The binder covers a surface of SCO5314, an uncharacterized protein from Streptomyces coelicolor, where helices meet proline-containing loops and a few strand residues. Nonpolar patches lie there among charged side chains and exposed backbone. The binder is an antibody Fv. All structures and outcomes here come from computational predictions assessed at the interface, not from measurements.

Target sequence: MHHTLIVARMAPGAAPDIAKVFAESDSGELPHLVGVNRRSLFEFGDGVYLHLIESDEDPAPTIGRLTGHPEFRQVSERLEPYVSAYDPATWRGPKDAMARCFYRWERTPAG

Starting design: VH: EVQLVQSGAEVKKPGASVKVSCKASGYKSTNLTIHWVRQAPGQGLEWIGGIDVFLGYTKYRRKFQGRVTMTADTSTSTVYMELSSLRSEDTAVYYCTRRRNLFFFRYPDYWGQGTLVTVSS VL: DVQVTQSPSSLSASVGDRVTITCRSSQSLDDGFGNNLLSWYLHKPGKAPQLLIYGASLRASGVPDRFSGSGSGTDFTLTISSLQPEDFATYYCLQSYDFPFTFGQGTKVEIK

Here is the predicted structure of the unmutated complex.
Amino acid sequence: MHHTLIVARMAPGAAPDIAKVFAESDSGELPHLVGVNRRSLFEFGDGVYLHLIESDEDPAPTIGRLTGHPEFRQVSERLEPYVSAYDPATWRGPKDAMARCFYRWERTPAG
Amino acid sequence: EVQLVQSGAEVKKPGASVKVSCKASGYKSTNLTIHWVRQAPGQGLEWIGGIDVFLGYTKYRRKFQGRVTMTADTSTSTVYMELSSLRSEDTAVYYCTRRRNLFFFRYPDYWGQGTLVTVSS
Amino acid sequence: DVQVTQSPSSLSASVGDRVTITCRSSQSLDDGFGNNLLSWYLHKPGKAPQLLIYGASLRASGVPDRFSGSGSGTDFTLTISSLQPEDFATYYCLQSYDFPFTFGQGTKVEIK
């Protein structure tokens, strides 16, 4: 199970709007094409946006191939009013929003 | 659809300041990024800087730092560019443009009509 | 700073001609996902610039099929497959990979 955590800023009160975008998108082909098993969206503090993607494999290569896909583009366009770079000085693309995992522990079932 | 309307032409003396406005319409939120680009007579397009209205973040090309200030009034959806210590070389058409902030891409798409600023003695 | 250089600086062409304009960047514009942060604009005197291509190869809404973009990394091309009367203008590439954003010097396309 691979975990991808996207960190950004979100507009005040935008949580229902952002949730609607993903609810509609997640009913389509995109979760299957990317290999998403679970998507969780969190708001923290004064507008910090946290987006957790759980997948069997690293989704980044597949996401990169989908930049021209109409459904993916539509999600980007619909999110634009609500979601912005966490650090606009360094943002060039999705890689700059992805948190570095520096520790992981999993309970072993056989325990 | 976003529309950008700029303030009218200005004639200034060297050493003065100019403040050009850019009013955005057709936009649903304060999450707006406006950049400024100019074209001097006989020259190409030159990026000046930009403002991210939501975050208040500004970035300026080095040659303009200390002379340019970009601000926003979110209540009127208007962005301002002020250029001080004007020189004859600052004579140009000044454009505001909306920069897209898509997941993979950033690029100017909609442009204001331009504002001619003439600096002469 | 990232610099972009266009070639040619100007060209003369007839209606119906195929036109090719190149843009070379001083460093790769690839964002690490195969996305290239380069765009192309058309500019006529007295008018605002008009977006043609973004992401090196993606046509903006309402832009005719005769305009296409290609390239990656440091080398990019705008092609007009069959030049029309309204296409006589100056064309600019723009890199938006890193601040400051920088335009090419422009390519003026004139009627022959």

Numbering is sequential along each chain. Binder residues carry a VH or VL prefix, and residues without one belong to the target. Each round mutates the baseline, meaning the best design so far.

## Round 1: VL position 97

VL Y97L, in CDR-L3, leaves predicted binding about the same. The tyrosine rests against target R92 and hydrogen-bonds to it through its own backbone, whereas leucine only grazes it. VH R106 shifts its hydrogen bond from the backbone of W91 to that of R92, which may compensate. The starting design remains the baseline.

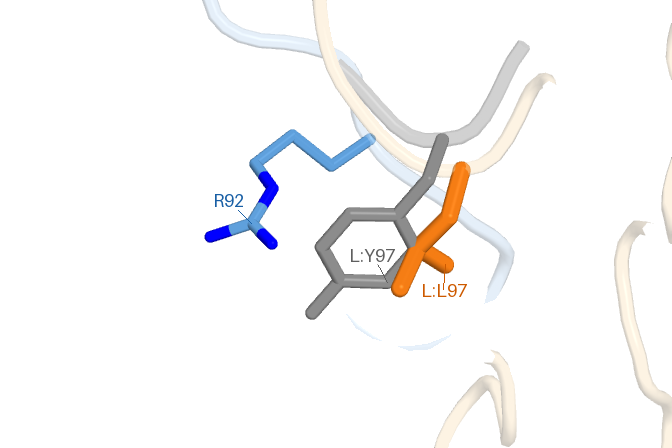
VL Y97L beside target R92, with the old side chain in gray, the new one in orange and the target in blue. These views use one predicted model apiece and draw its polar contacts as dashes; the text follows the consensus of the predictions, so the two can differ.

## Round 2: VH position 104

With VH F104L, in CDR-H3, the modelled interaction is essentially unchanged. Phenylalanine lies against I63, T67, F72 and P94, a largely nonpolar patch. Leucine keeps T67 and F72 and reaches S76 in place of the others, while VH Y27 gains contact with E80 and P81. The ring appears dispensable, but the mutation is not kept.

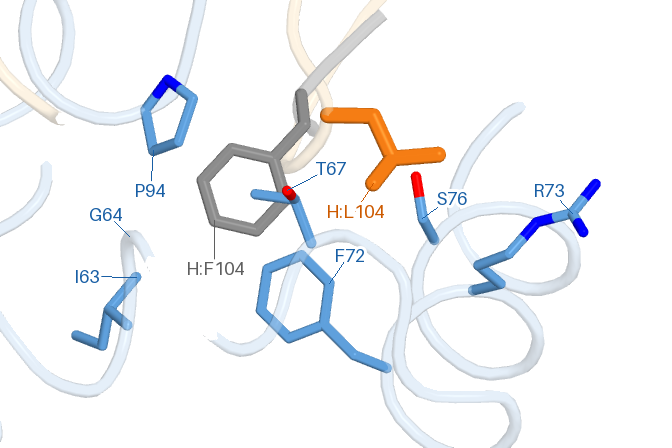
VH F104L among target I63, T67, F72, S76 and P94.

## Round 3: VH position 55

VH L55D, in CDR-H2, is expected to neither help nor hurt. Leucine touches R9 and P88. Aspartate could in principle pair with the arginine, yet it makes no lasting target contact. The leucine's contacts therefore seem to contribute little, and the baseline stands.

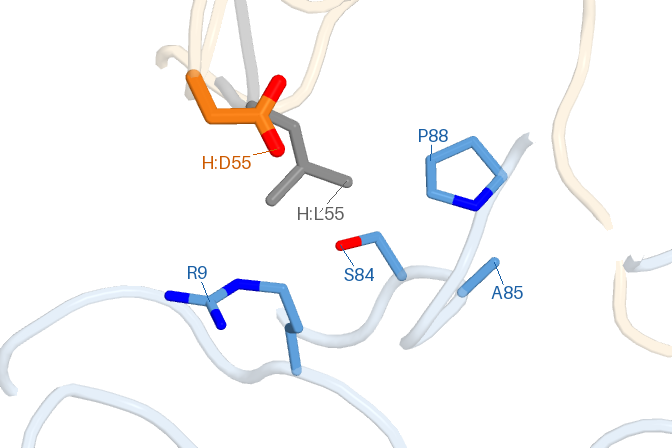
VH L55D near target R9, S84, A85 and P88.

## Round 4: VL position 54

Predicted binding is weaker with the framework mutation VL Y54D. Tyrosine both lies along R73 and hydrogen-bonds to it, and aspartate replaces this with a salt bridge. A charge pair is costly to strip of water and may not make up for the broad contact an aromatic ring offers arginine. The tyrosine stays.

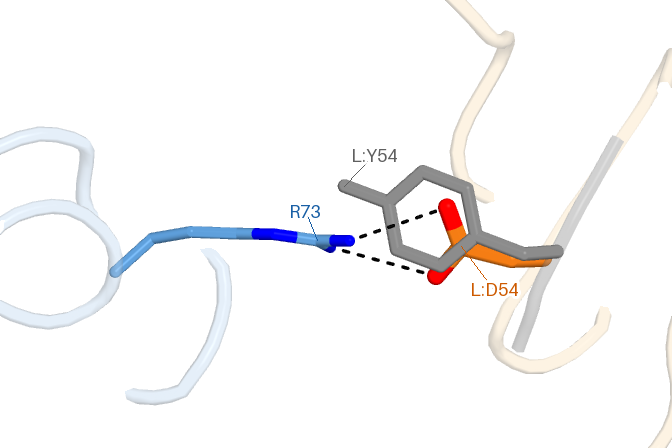
VL Y54D next to target R73.

## Round 5: VH position 31

VH N31I, in CDR-H1, is expected to give a stronger binder. Asparagine hydrogen-bonds to the backbone of E80 and V83 and touches P81. Isoleucine gives up those bonds but spreads over A11, P81, Y82, V83 and S84. This loop surface seems to reward a branched nonpolar side chain more than hydrogen bonds that water could also supply. The mutation enters the baseline.

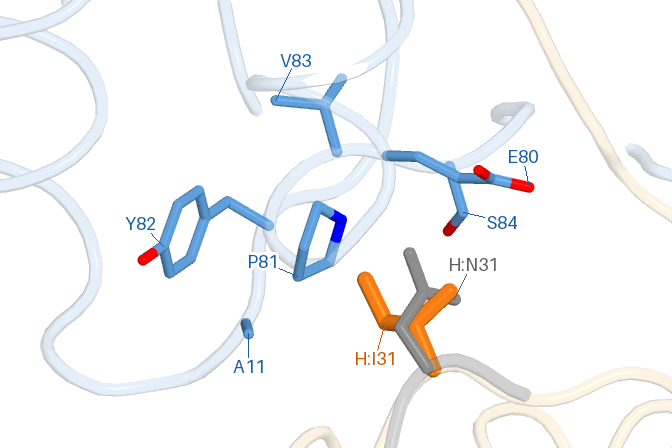
VH N31I with target A11 and the stretch from E80 to S84.

## Round 6: VL position 97

VL Y97F makes no appreciable difference to predicted binding. Phenylalanine preserves both the contact with R92 and the hydrogen bond from the binder's backbone, suggesting that the tyrosine hydroxyl adds little. The mutation is not carried forward.

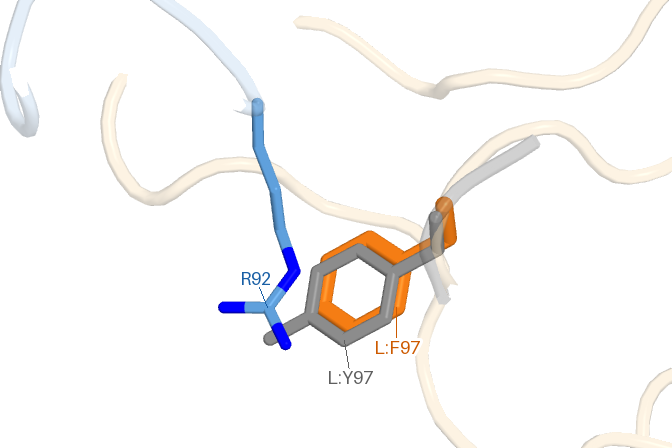
VL Y97F alongside target R92.

## Round 7: VH position 104

The modelled interaction gets weaker with VH F104W. Tryptophan retains T67 and F72 but trades I63 and P94 for R73 and S76. Nearby, the backbone of VH N101 loses its hydrogen bond to E80. The larger ring may fit only by displacing part of CDR-H3, and the baseline keeps phenylalanine.

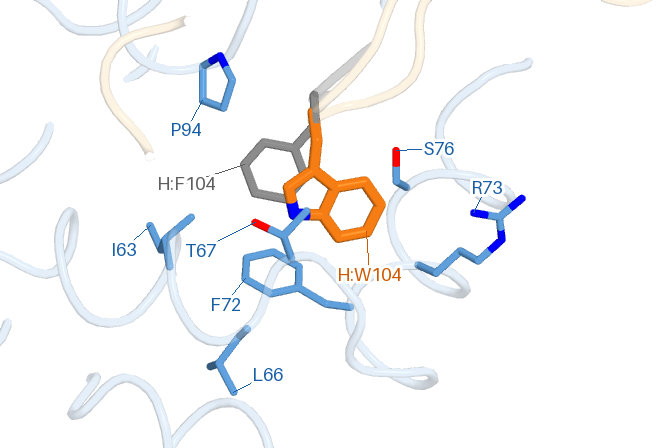
VH F104W amid target I63, T67, F72, R73, S76 and P94.

## Round 8: VH position 104

After VH F104S, predicted binding stays about level. Serine gives up the ring's close fit against I63, T67, F72 and P94, and only brushes S76 and the stretch from W91 to P94. The binder shifts, bringing VH Y27 to E80 and P81 and VH F54 to R9, which may offset the loss. The baseline does not change.

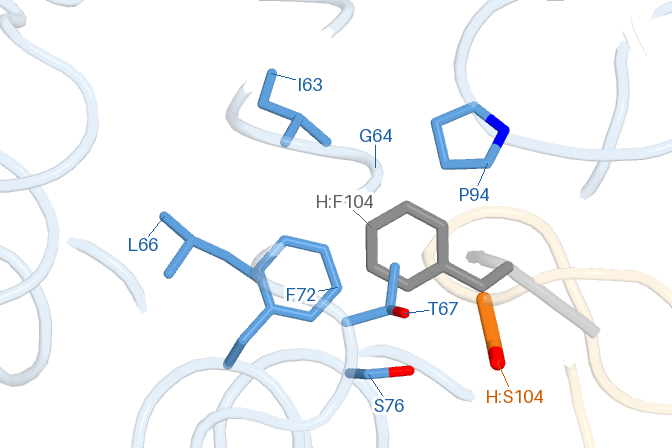
VH F104S with target I63, T67, F72, S76 and P94.

## Round 9: VH position 57

VH Y57G, in CDR-H2, is expected to hurt badly. Tyrosine sits against P88, a commonly favorable pairing of an aromatic ring with proline, while glycine has no stable target contact. Backbone hydrogen bonds from VH N101 to E80 and from VH F103 to S76 also disappear. Losing the ring and adding flexibility may unsettle more than one loop. The mutation is dropped.

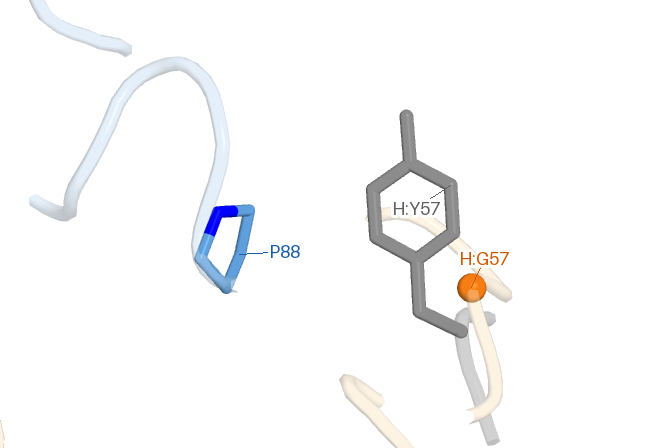
VH Y57G beside target P88.

## Round 10: VH position 101

The modelled interaction holds steady with VH N101S, in CDR-H3. Asparagine contacts W91 and bonds to E80 through its backbone, whereas serine is only marginally in reach of either. VH L102 and VH F103 both gain contact with S76, perhaps making up the difference. Asparagine stays.

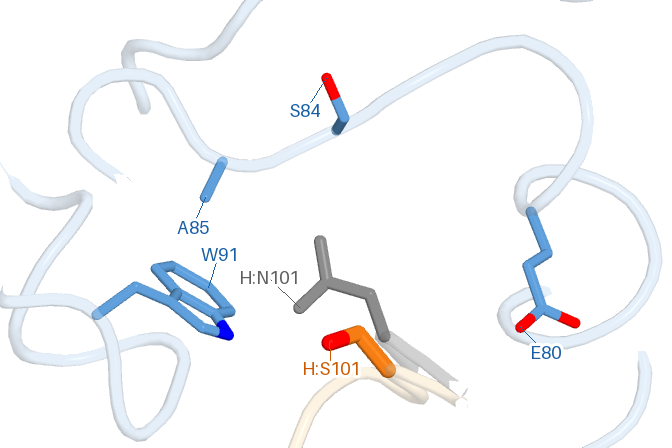
VH N101S near target E80, S84, A85 and W91.

## Round 11: VL position 33

Predicted binding is slightly stronger with VL F33L, in CDR-L1. Leucine keeps the phenylalanine's contacts with A60, P94 and K95 and loses those with G64 and M98. A smaller nonpolar side chain appears sufficient, although the contacts do not explain the gain. This design becomes the baseline.

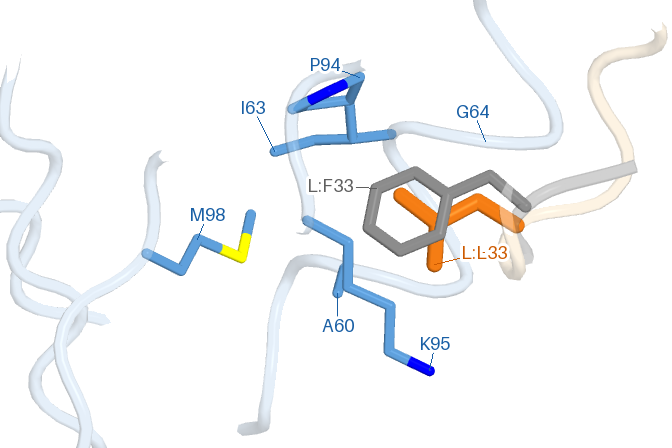
VL F33L among target A60, G64, P94, K95 and M98.

## Round 12: CDR-H3, CDR-L1 and CDR-L3

VH R100Y/N101R together with VL L37T/D98S is expected to make a far weaker binder. In the baseline, VH R100 forms a salt bridge with E80, and the VH N101 backbone bonds to the same residue. VL L37 leans on R92, which forms a salt bridge with VL D98.

The mutant cannot be placed reliably on the target, so its contacts are unknown. Removing both charge pairs is a plausible cause, but no single mutation can be blamed. None is kept.

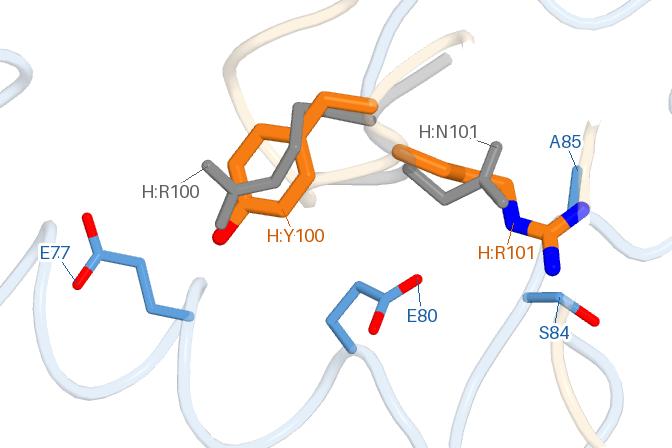
VH R100Y/N101R with target E77, E80, S84 and A85.

## Round 13: CDR-H2, CDR-H3 and CDR-L1

With VH Y57F/T58I/R99Q and VL L37Q, the modelled interaction gets stronger. VH F57 covers P88 and A89 as the tyrosine does, and VH positions 58 and 99 have no persistent target contact before or after. VL Q37 exchanges the leucine's nonpolar contact with R92 for a hydrogen bond to that residue's backbone.

VH R106 also gains a bond to the P88 backbone and no longer sits close to the like-charged R92, although VL Y97 loses its backbone bond to R92. Better polar pairing and less repulsion may explain the gain, but the credit cannot be divided. All four mutations join the baseline.

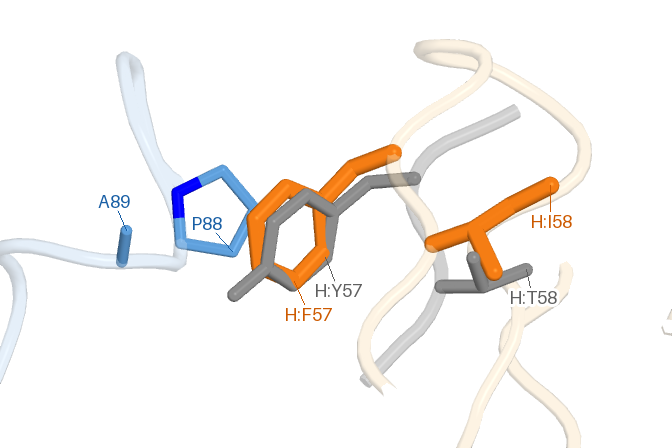
VH Y57F/T58I near target P88 and A89.

## Round 14: VH position 106

VH R106M, in CDR-H3, makes predicted binding much weaker. Methionine still lies against W91 but cannot donate the arginine's hydrogen bonds to the backbone of P88 and W91. VH F54 also loses M10 and A11, and VH L55 loses P88. The arginine's polar tip probably anchors this target loop in a way that nonpolar contact cannot. The baseline retains it.

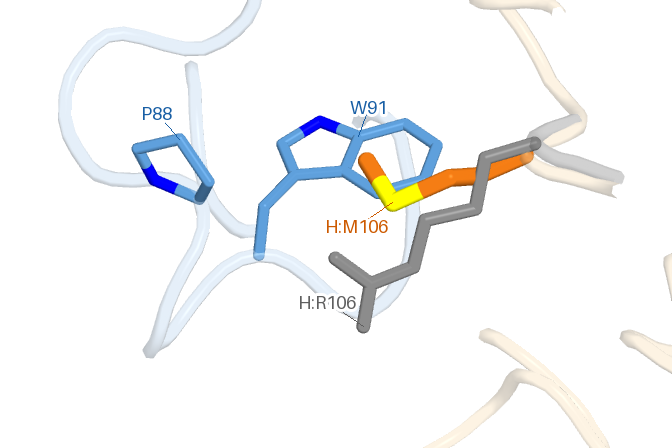
VH R106M beside target P88 and W91.

## Round 15: CDR-H2 and CDR-H3

The combination VH L55W/R100D/F104Y/R106M is expected to hurt severely. It alters the leucine at R9 and P88, the arginine paired with E80, the ring in the patch around F72, and the arginine bonded to the P88 and W91 backbone. No trustworthy bound arrangement emerges, so new contacts cannot be read. VH R106M is already very damaging alone, and aspartate near E80 may add repulsion, but the individual shares are unknown. The set is discarded.

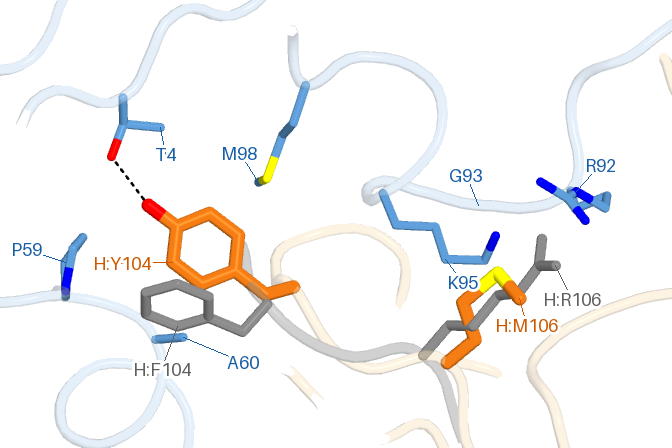
VH F104Y/R106M, with the old binder laid onto the new pose, near target A60, R92, G93, K95 and M98.

## Round 16: VH position 104

VH F104A is expected to help. Alanine keeps T67 and P94 while giving up I63, G64 and F72. VL D31 gains contact with G93 and VL Q37 with W91, though a salt bridge between VH R98 and E80 is lost.

A small nonpolar group may let neighboring loops settle. That would fit tryptophan being unfavorable and both the larger leucine and the polar serine being neutral, although those variants arise on earlier baselines. The mutation is kept.

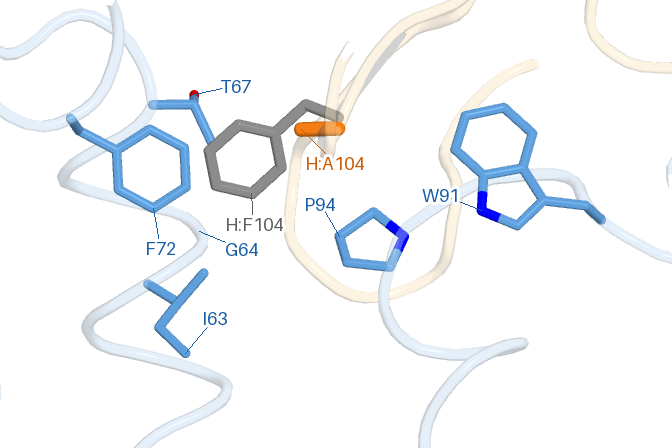
VH F104A among target I63, G64, T67, F72, W91 and P94.

## The resulting design

The best design carries VH N31I/Y57F/T58I/R99Q/F104A and VL F33L/L37Q. It is expected to be a far stronger binder than the starting design, and its interface is predicted with confidence.

Final sequence: VH: EVQLVQSGAEVKKPGASVKVSCKASGYKSTILTIHWVRQAPGQGLEWIGGIDVFLGFIKYRRKFQGRVTMTADTSTSTVYMELSSLRSEDTAVYYCTRQRNLFAFRYPDYWGQGTLVTVSS VL: DVQVTQSPSSLSASVGDRVTITCRSSQSLDDGLGNNQLSWYLHKPGKAPQLLIYGASLRASGVPDRFSGSGSGTDFTLTISSLQPEDFATYYCLQSYDFPFTFGQGTKVEIK

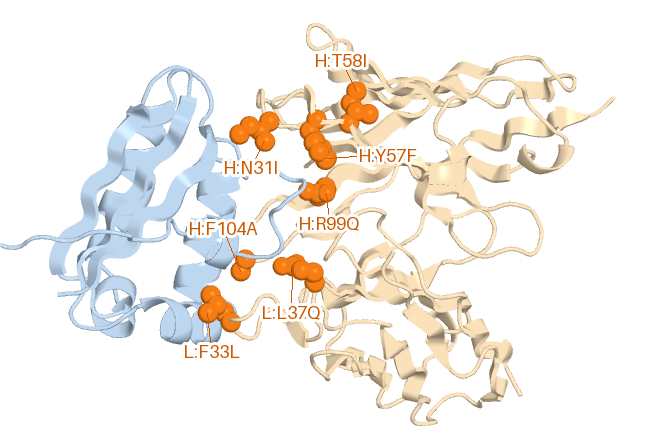
The whole final complex, with the target in pale blue, the binder in pale orange and side chains that differ from the start as orange spheres.

## What the target wants

The predictions favor a binder that holds the target loop from P88 to R92 with both hydrogen bonds and nonpolar contact. The clearest needs are arginine at VH 106, bonding to the target backbone, and an aromatic ring at VH 57, over P88. Glutamine at VL 37 suits the same loop, and salt bridges from VL D98 to R92 and from VH R100 to E80 look worth preserving, though the evidence for these three comes from combined mutations.

Elsewhere, the models prefer isoleucine at VH 31, against P81 through S84, and tyrosine at VL 54, against R73. More bulk is not always useful: alanine is favored at VH 104, while neighboring VH F103 covers I6, I63, F72 and P94, and leucine has a slight edge at VL 33. VH 55, VH 101 and VL 97 tolerate the single mutations tried.

The predictions argue against glycine at VH 57, methionine at VH 106, tryptophan at VH 104, and trading the VL 54 ring for aspartate, even though that creates a salt bridge.